Scientist: The target is a RidA family protein from the Bacteroidota/Chlorobiota group, and the binder is an 88-residue minibinder.

Target sequence: MKSTFSLLSIVFLLAGCAASRQYFTDEKVIGPYTPAVRVGDVLYASGQIAMKPGTTELAGDDIEIQVRQVMENIKAVLARAGATMDDVVQCTVYLKDMKDFAKMNQIYGSYFAAGRAPTRTTVEVSNLPRNARVEITAVAHK

Starting binder: NPASEAGALNPNGELYTEEEKKAMKAELDVLFGIFGAKNERYAELQAESRERGDEEPTEDEKQIAKEIDAVAKIIRKKTRVYLAALNQ

A model of the two together, with the target as the first chain:
Amino acid sequence: MKSTFSLLSIVFLLAGCAASRQYFTDEKVIGPYTPAVRVGDVLYASGQIAMKPGTTELAGDDIEIQVRQVMENIKAVLARAGATMDDVVQCTVYLKDMKDFAKMNQIYGSYFAAGRAPTRTTVEVSNLPRNARVEITAVAHK
Amino acid sequence: NPASEAGALNPNGELYTEEEKKAMKAELDVLFGIFGAKNERYAELQAESRERGDEEPTEDEKQIAKEIDAVAKIIRKKTRVYLAALNQ
């Protein structure tokens, strides 16, 4: 009778093979979104604008300050989910004004290893939340 | 360092002055100049490597990539301090 193990045990093993879904949030979220959601090995991070940590205020009006703050906010969101910038495989960049591209690109590039930057799309948009000048989303794979 | 992130305090234990924040930005501008120049060199080496049909990075490509990564690490560390100073 050593070969008997319950159907419940088999069901647990099979359910354990399904991709899990984890929600990573914080107390400053205002609105119907989650900062990051993990599905299996893939982490989907919400777009970040240059909000100061722990507030709803932008770090400033300057594009260089805003890009620096956006990249640090992305890094922090990923870290809460156990990921790093090295795990990022895709970014989407939204600019209020395409004239900001060169300054954005310079700072953005400093967050990735040489020759290993993620895929990227950059577009100009009519508006962004809180009159931000930049918003960036990230998808990470671990 | 968690203490430097938490307070963004200068070595005297006070908030950074406008002069100190301006100096931080100036230092970052210099570092980004170096970073940019090294990335231009890296792109040149990669273009030459493609022209030759190389299948693997050359030693010069590997060395410049390491230098780029070292400068970028310094930039990121100083950026966190600068943002903490600005966000007071």

What is the site like?

Colleague: It is a helical surface flanked by loops, mixing charged side chains with small and hydrophobic ones. The binder meets it with helices 2 and 3. All structures and binding effects here are computed estimates, which experiments would have to confirm.

Scientist: What happens with L28A, F32L and Y42R in binder helix 2?

Colleague: That candidate is a far poorer predicted binder, with no reliable pose. Originally, Leu28 rests on target Arg68, Phe32 on target Arg68, Gln106, Ile107 and Ser110, and Tyr42 on target Ala114. Lost packing is a plausible cause, but the mutations cannot be judged separately.

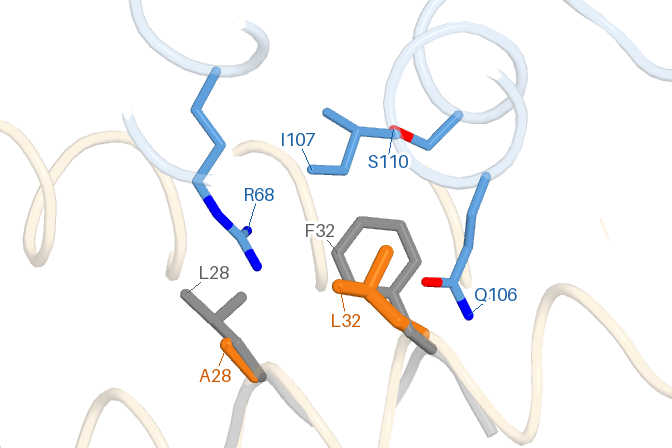
F32L and L28A are laid onto the earlier pose near target Arg68, Gln106, Ile107 and Ser110, with old side chains gray, new ones orange and target residues blue. The close-ups each come from a single predicted structure, whose polar contacts are dashed; only those that persist from model to model count as bonds in the text.

Scientist: And L28F alone?

Colleague: It is a predicted gain and becomes the best design so far. Like leucine, phenylalanine lies against target Arg68, and its ring may cover that side chain better in this setting. Binder Ile75 gains contact with target Ser110 while Phe32 loses it. Binder Asp29 no longer crowds the like-charged target Glu64, though Thr79 loses its hydrogen bond to target Arg68.

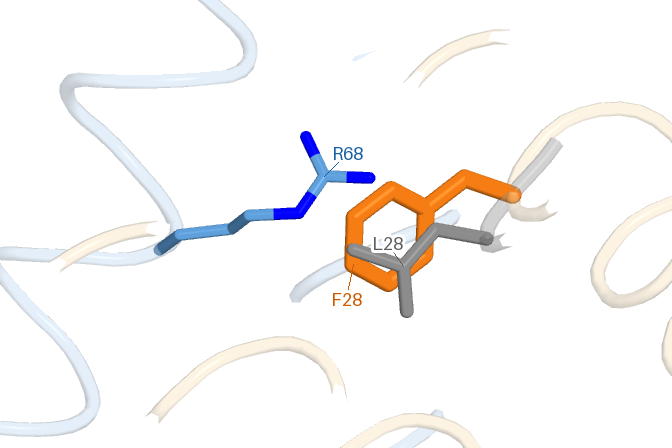
L28F is shown beside target Arg68.

Scientist: What about Y42L, farther along helix 2?

Colleague: The predicted loss is large. Tyrosine reaches target Ala114, whereas leucine finds no lasting contact, and binder Asp69 stops packing against target Ala113. Leucine is probably too short to reach this loop.

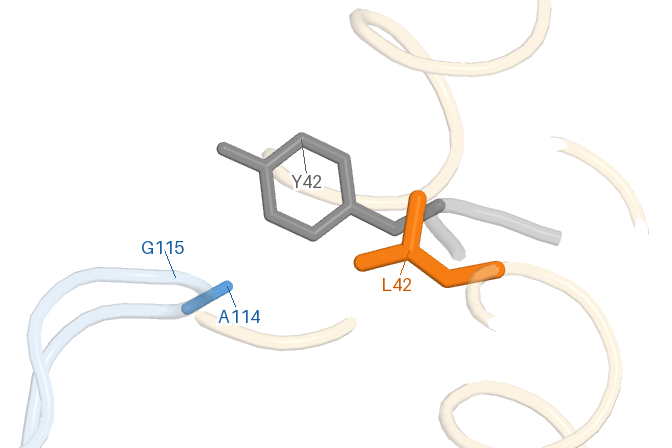
Y42L appears with target Ala114 and Gly115.

Scientist: How does A72R in helix 3 fare?

Colleague: It is predicted to be harmful. Alanine touches target Ser110; arginine also reaches Phe112 and Ala113 and hydrogen-bonds to the Phe112 backbone. However, binder Arg76 loses its bond to the target Ser110 backbone, and binder Arg80 leaves target Glu72. Disturbing these neighbors may cost more than the new contacts supply.

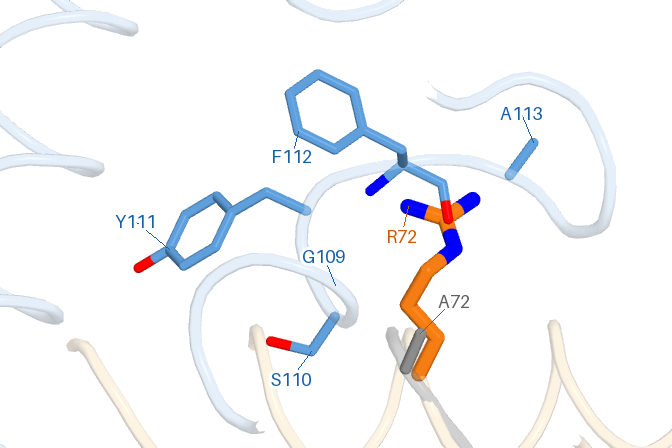
A72R is drawn against target residues Gly109 through Ala113.

Scientist: What does D69V do in the same helix?

Colleague: It is predicted to destabilize the complex greatly, leaving the binder's placement uncertain. Aspartate touches target Ala113 and hydrogen-bonds to the Ala114 backbone. Valine's side chain cannot make that bond, which suggests a polar group matters here.

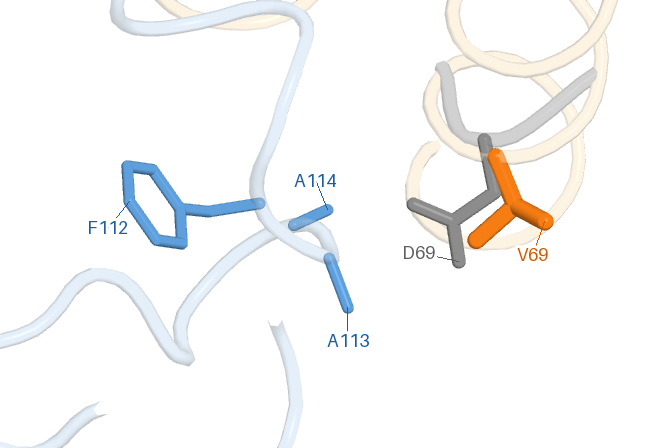
D69V is overlaid on the earlier pose beside target Phe112, Ala113 and Ala114.

Scientist: Suppose D69N, A72R and T79D come together in helix 3?

Colleague: They are predicted to be harmless but no advance, so they are not kept. Asn69 preserves aspartate's contacts, and Arg72 bonds to the target backbone from Ser110 to Phe112. Asp79 adds a salt bridge to target Arg68, where threonine only packed, and binder Arg76 gains one with target Glu72. Possibly offsetting this, binder Phe28 and Ile75 lose their packing.

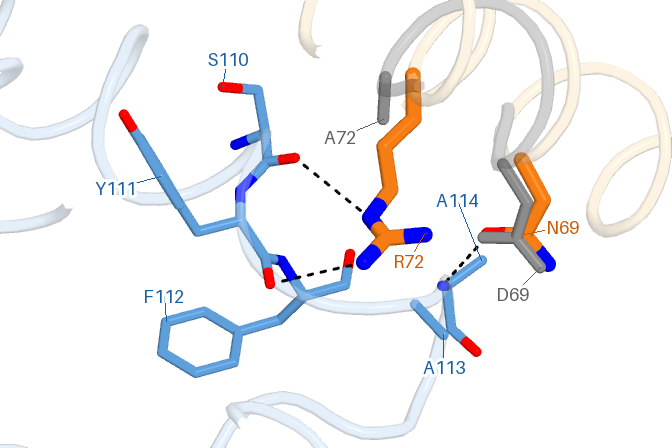
A72R and D69N are shown along target residues Ser110 through Ala114.

Scientist: And D69N and A72R with P2S, in helix 1?

Colleague: This is a poorer predicted binder than the best design so far. Position 2 has no steady contact either way, and Asn69 keeps its backbone bond. Arg72 reaches target Phe112 and Ala113, but binder Arg76 and Arg80 lose the same contacts as with A72R alone, hinting at the same problem.

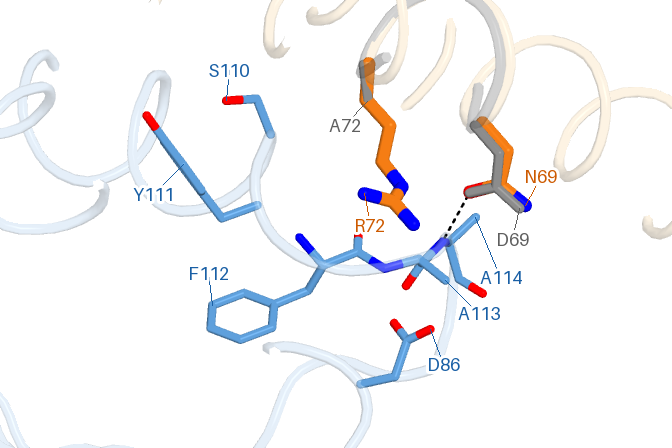
A72R and D69N appear with target Asp86 and Ser110 through Ala114.

Scientist: What about F28N and F35S in helix 2, with R80H in helix 3?

Colleague: They bring a large predicted loss, and no trustworthy pose emerges. Beforehand, Phe28 covers target Arg68, Phe35 covers target Gly109 and Ser110, and Arg80 leans on target Glu72. Small polar residues probably cannot replace the rings, though histidine may also contribute.

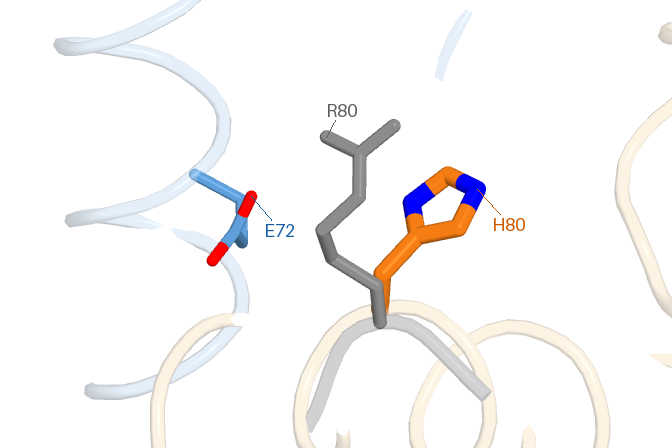
R80H is shown near target Glu72.

Scientist: How about E5A in helix 1, with A72R and T79D?

Colleague: The combination is predicted to stabilize the complex and is carried forward. Position 5 stays off the interface. Arg72 bonds to the target Phe112 backbone, and Asp79 pairs with target Arg68. Binder Arg76 trades its proximity to positive target Lys75 for a salt bridge with target Glu72, although binder Phe28 and Ile75 lose their packing. Asp79 may help the interface accommodate Arg72, but no candidate isolates it.

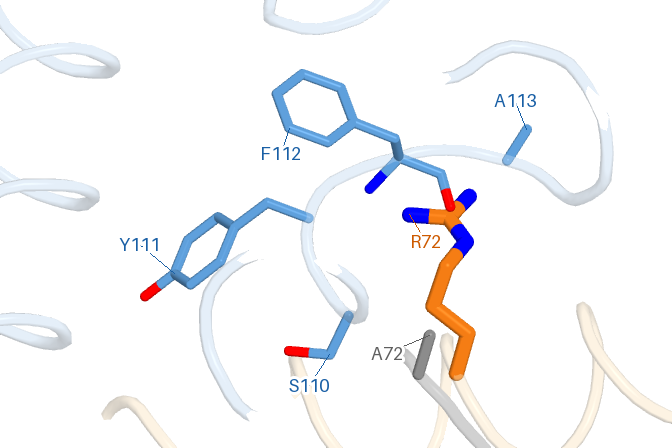
A72R is drawn beside target Ser110, Tyr111, Phe112 and Ala113.

Scientist: From there, what do S4F, K25Y and D79E do, one in each helix?

Colleague: They are predicted to be very harmful. Position 4 makes no stable contact. Tyr25 replaces lysine's salt bridge to target Glu64 with a hydrogen bond. Glu79 still pairs with target Arg68 and reaches Tyr111, but comes close to negative target Glu72, while binder Arg76 loses its salt bridge and hydrogen bonds. The longer acid may upset this network, though the lost lysine could matter too.

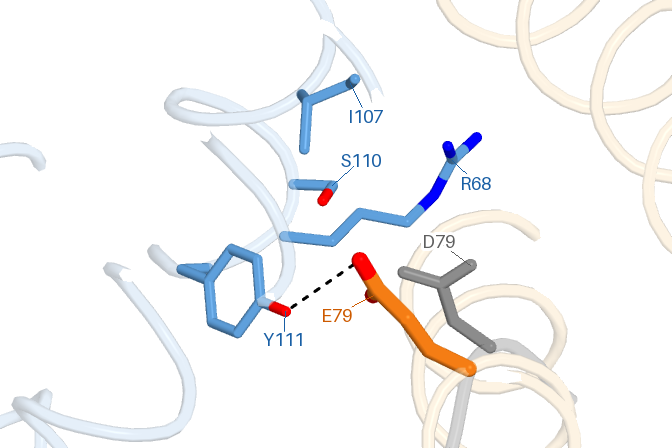
D79E appears among target Arg68, Ile107, Ser110 and Tyr111.

Scientist: What about P11E in a binder loop, with F28L and A65V?

Colleague: That is a better predicted binder, and the new best design so far. Position 11 stays clear of the target, and residue 28 now only grazes target Arg68, whether phenylalanine or leucine. In helix 3, Val65 settles against target Ala114, which alanine hardly reached. Binder Arg72 gains a bond to the target Ser110 backbone, while Asp69 loses contact with target Ala113. Valine's added bulk is a plausible explanation, but it is not tested alone.

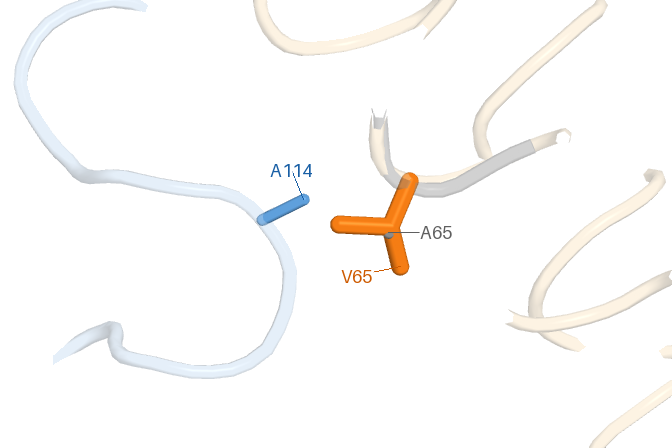
A65V is shown next to target Ala114.

Scientist: And D69E?

Colleague: Predicted binding is essentially unchanged, so aspartate stays. Glutamate keeps the bond to the target Ala114 backbone and adds contact with Ala113. Hydrogen bonding seems more important here than exact length.

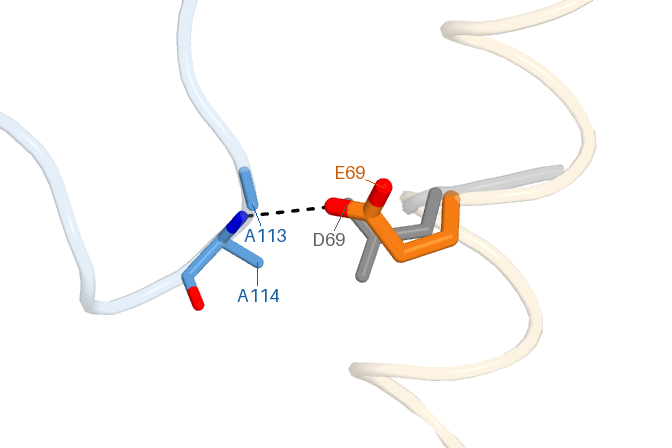
D69E is drawn with target Ala113 and Ala114.

Scientist: What follows from F32K in helix 2, with I75Y and N87Q in helix 3?

Colleague: A large predicted loss. Lys32 forms a salt bridge with target Glu64 but gives up the ring's contacts with Ile107 and Ser110. Tyr75 presses on target Ser110, which isoleucine only brushed, and bonds to target Arg68. Gln87 loses asparagine's bond to target Gln69. The new contacts apparently cannot replace the old ones.

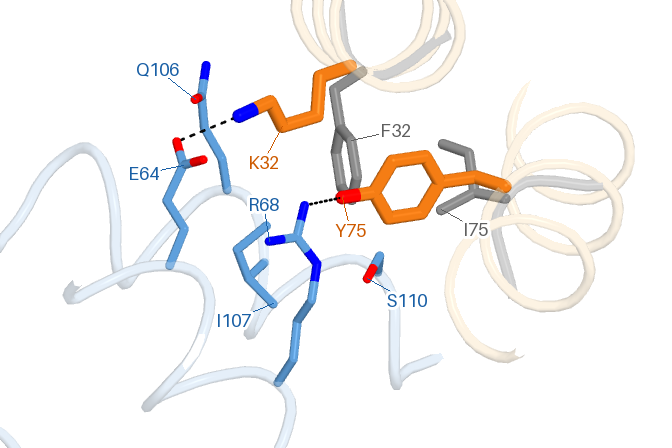
F32K and I75Y appear with target Glu64, Arg68, Gln106, Ile107 and Ser110.

Scientist: How does R76H in helix 3 compare?

Colleague: It is predicted to destabilize the complex strongly. Arginine pairs with target Glu72 and hydrogen-bonds to Ser110 and Tyr111. Histidine still touches the latter pair and bonds to the Ser110 backbone, but it is shorter and mostly neutral, and the salt bridge disappears. Binder Arg72 also loses some contacts.

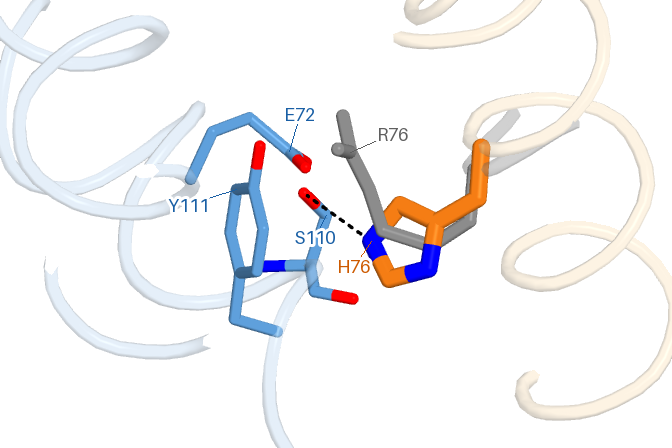
R76H is shown with target Glu72, Ser110 and Tyr111.

Scientist: And R76T?

Colleague: This too is a much poorer predicted binder. Threonine only skims target Ser110 and makes none of arginine's bonds. Together, these substitutions suggest that the position needs arginine's reach and positive charge.

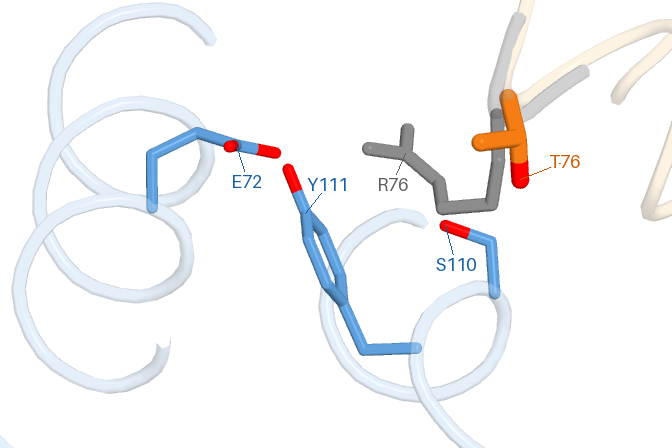
R76T is drawn near target Glu72, Ser110 and Tyr111.

Scientist: What about F35R, Y42L and N87Q?

Colleague: The set is predicted to be very harmful. Arg35 exchanges packing against target Gly109 and Ser110 for a bond to the Gly109 backbone. Leu42 loses target Ala114, as does binder Val65, while Gln87 keeps asparagine's contacts this time. Y42L alone was damaging in an earlier design, so it may explain much of this.

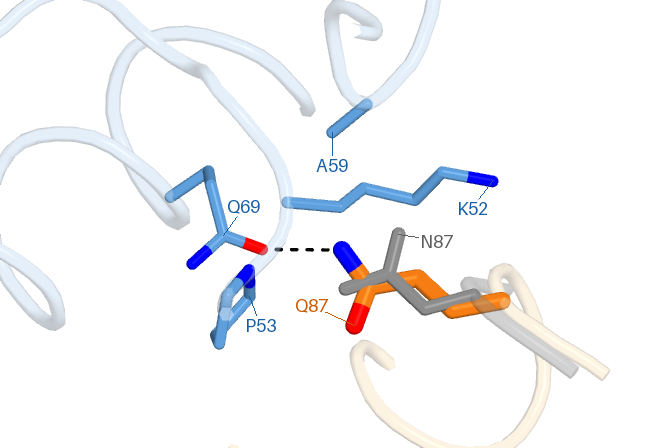
N87Q appears among target Lys52, Pro53, Ala59 and Gln69.

Scientist: How do D69N, R72A and R80E fare?

Colleague: They give a predicted loss. Asn69 retains the bond to target Ala114, but Ala72 surrenders arginine's bonds to the target Ser110 and Phe112 backbones. Position 80 merely swaps one like-charged neighbor, target Lys75, for another, target Glu72. Either the lost bonds or the new repulsion could be responsible.

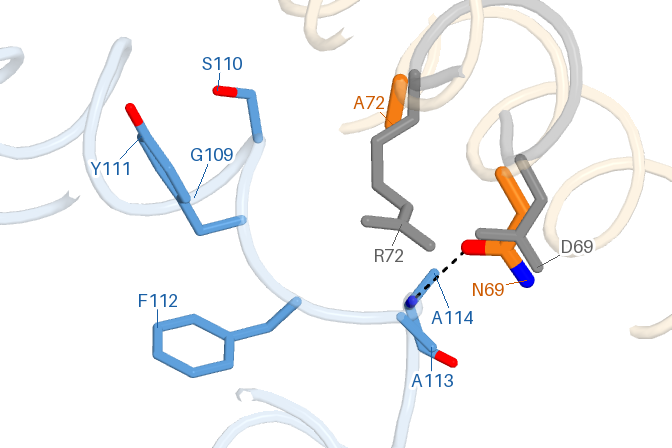
R72A and D69N are shown along target residues Gly109 through Ala114.

Scientist: And K25R, D69N and L83I?

Colleague: The predicted effect is neutral, and the best design so far stands. Arg25 pairs with target Asp62 as well as Glu64, but approaches positive target Arg68. Asn69 keeps its backbone bond, Ile83 loses leucine's contact with target Gln69, and binder Asn87 leaves target Lys52. The gains and losses may cancel.

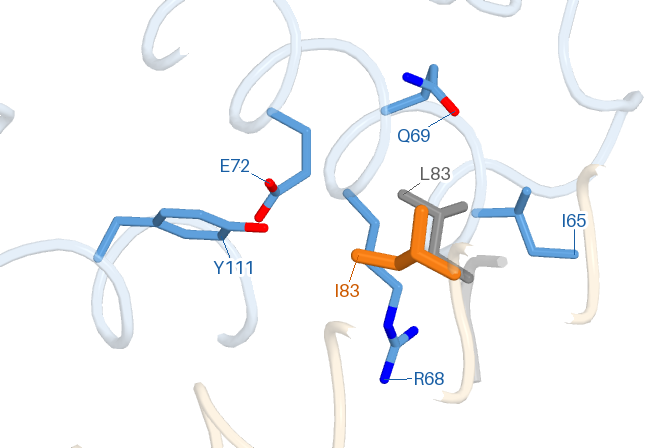
L83I is drawn with target Ile65, Arg68, Gln69, Glu72 and Tyr111.

Scientist: Which design is best overall?

Colleague: The one carrying E5A, P11E, A65V, A72R and T79D, with position 28 back to leucine. It is a far better predicted binder than the start, and its interface is modelled with confidence.

Its sequence is: NPASAAGALNENGELYTEEEKKAMKAELDVLFGIFGAKNERYAELQAESRERGDEEPTEDEKQIVKEIDAVRKIIRKKDRVYLAALNQ

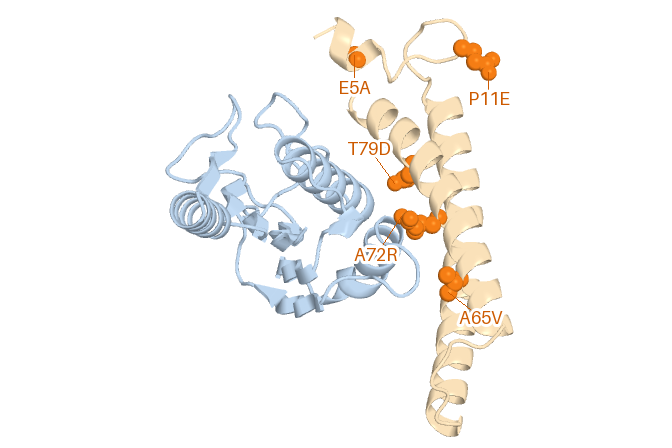
The whole final complex is shown with the target pale blue, the binder pale orange and side chains that differ from the start as orange spheres.

Scientist: So what does this target want from a binder?

Colleague: The predictions favor aromatic packing from helix 2: Phe32 against target Gln106, Ile107 and Ser110, Phe35 over target Gly109 and Ser110, and Tyr42 on target Ala114, though only Tyr42 is tested alone. Binder Val65 and Ile68 add hydrophobic contact around Ala114, whose backbone suits a polar partner at binder position 69, such as aspartate or glutamate.

They also favor matched charges of suitable length, most clearly binder Arg76 with target Glu72. The best design also pairs Asp79 with target Arg68 and Lys25 with target Glu64. Binder Arg72 can grip the target backbone, but it joins a predicted gain only alongside Asp79.

They argue against shortening binder Arg76 or Tyr42, or putting valine at position 69. Less certainly, because these mutations come in groups, they disfavor replacing Phe32 or Phe35 with smaller or charged residues and lengthening Asp79. Avoid adding a contact at the expense of its neighbors' bonds.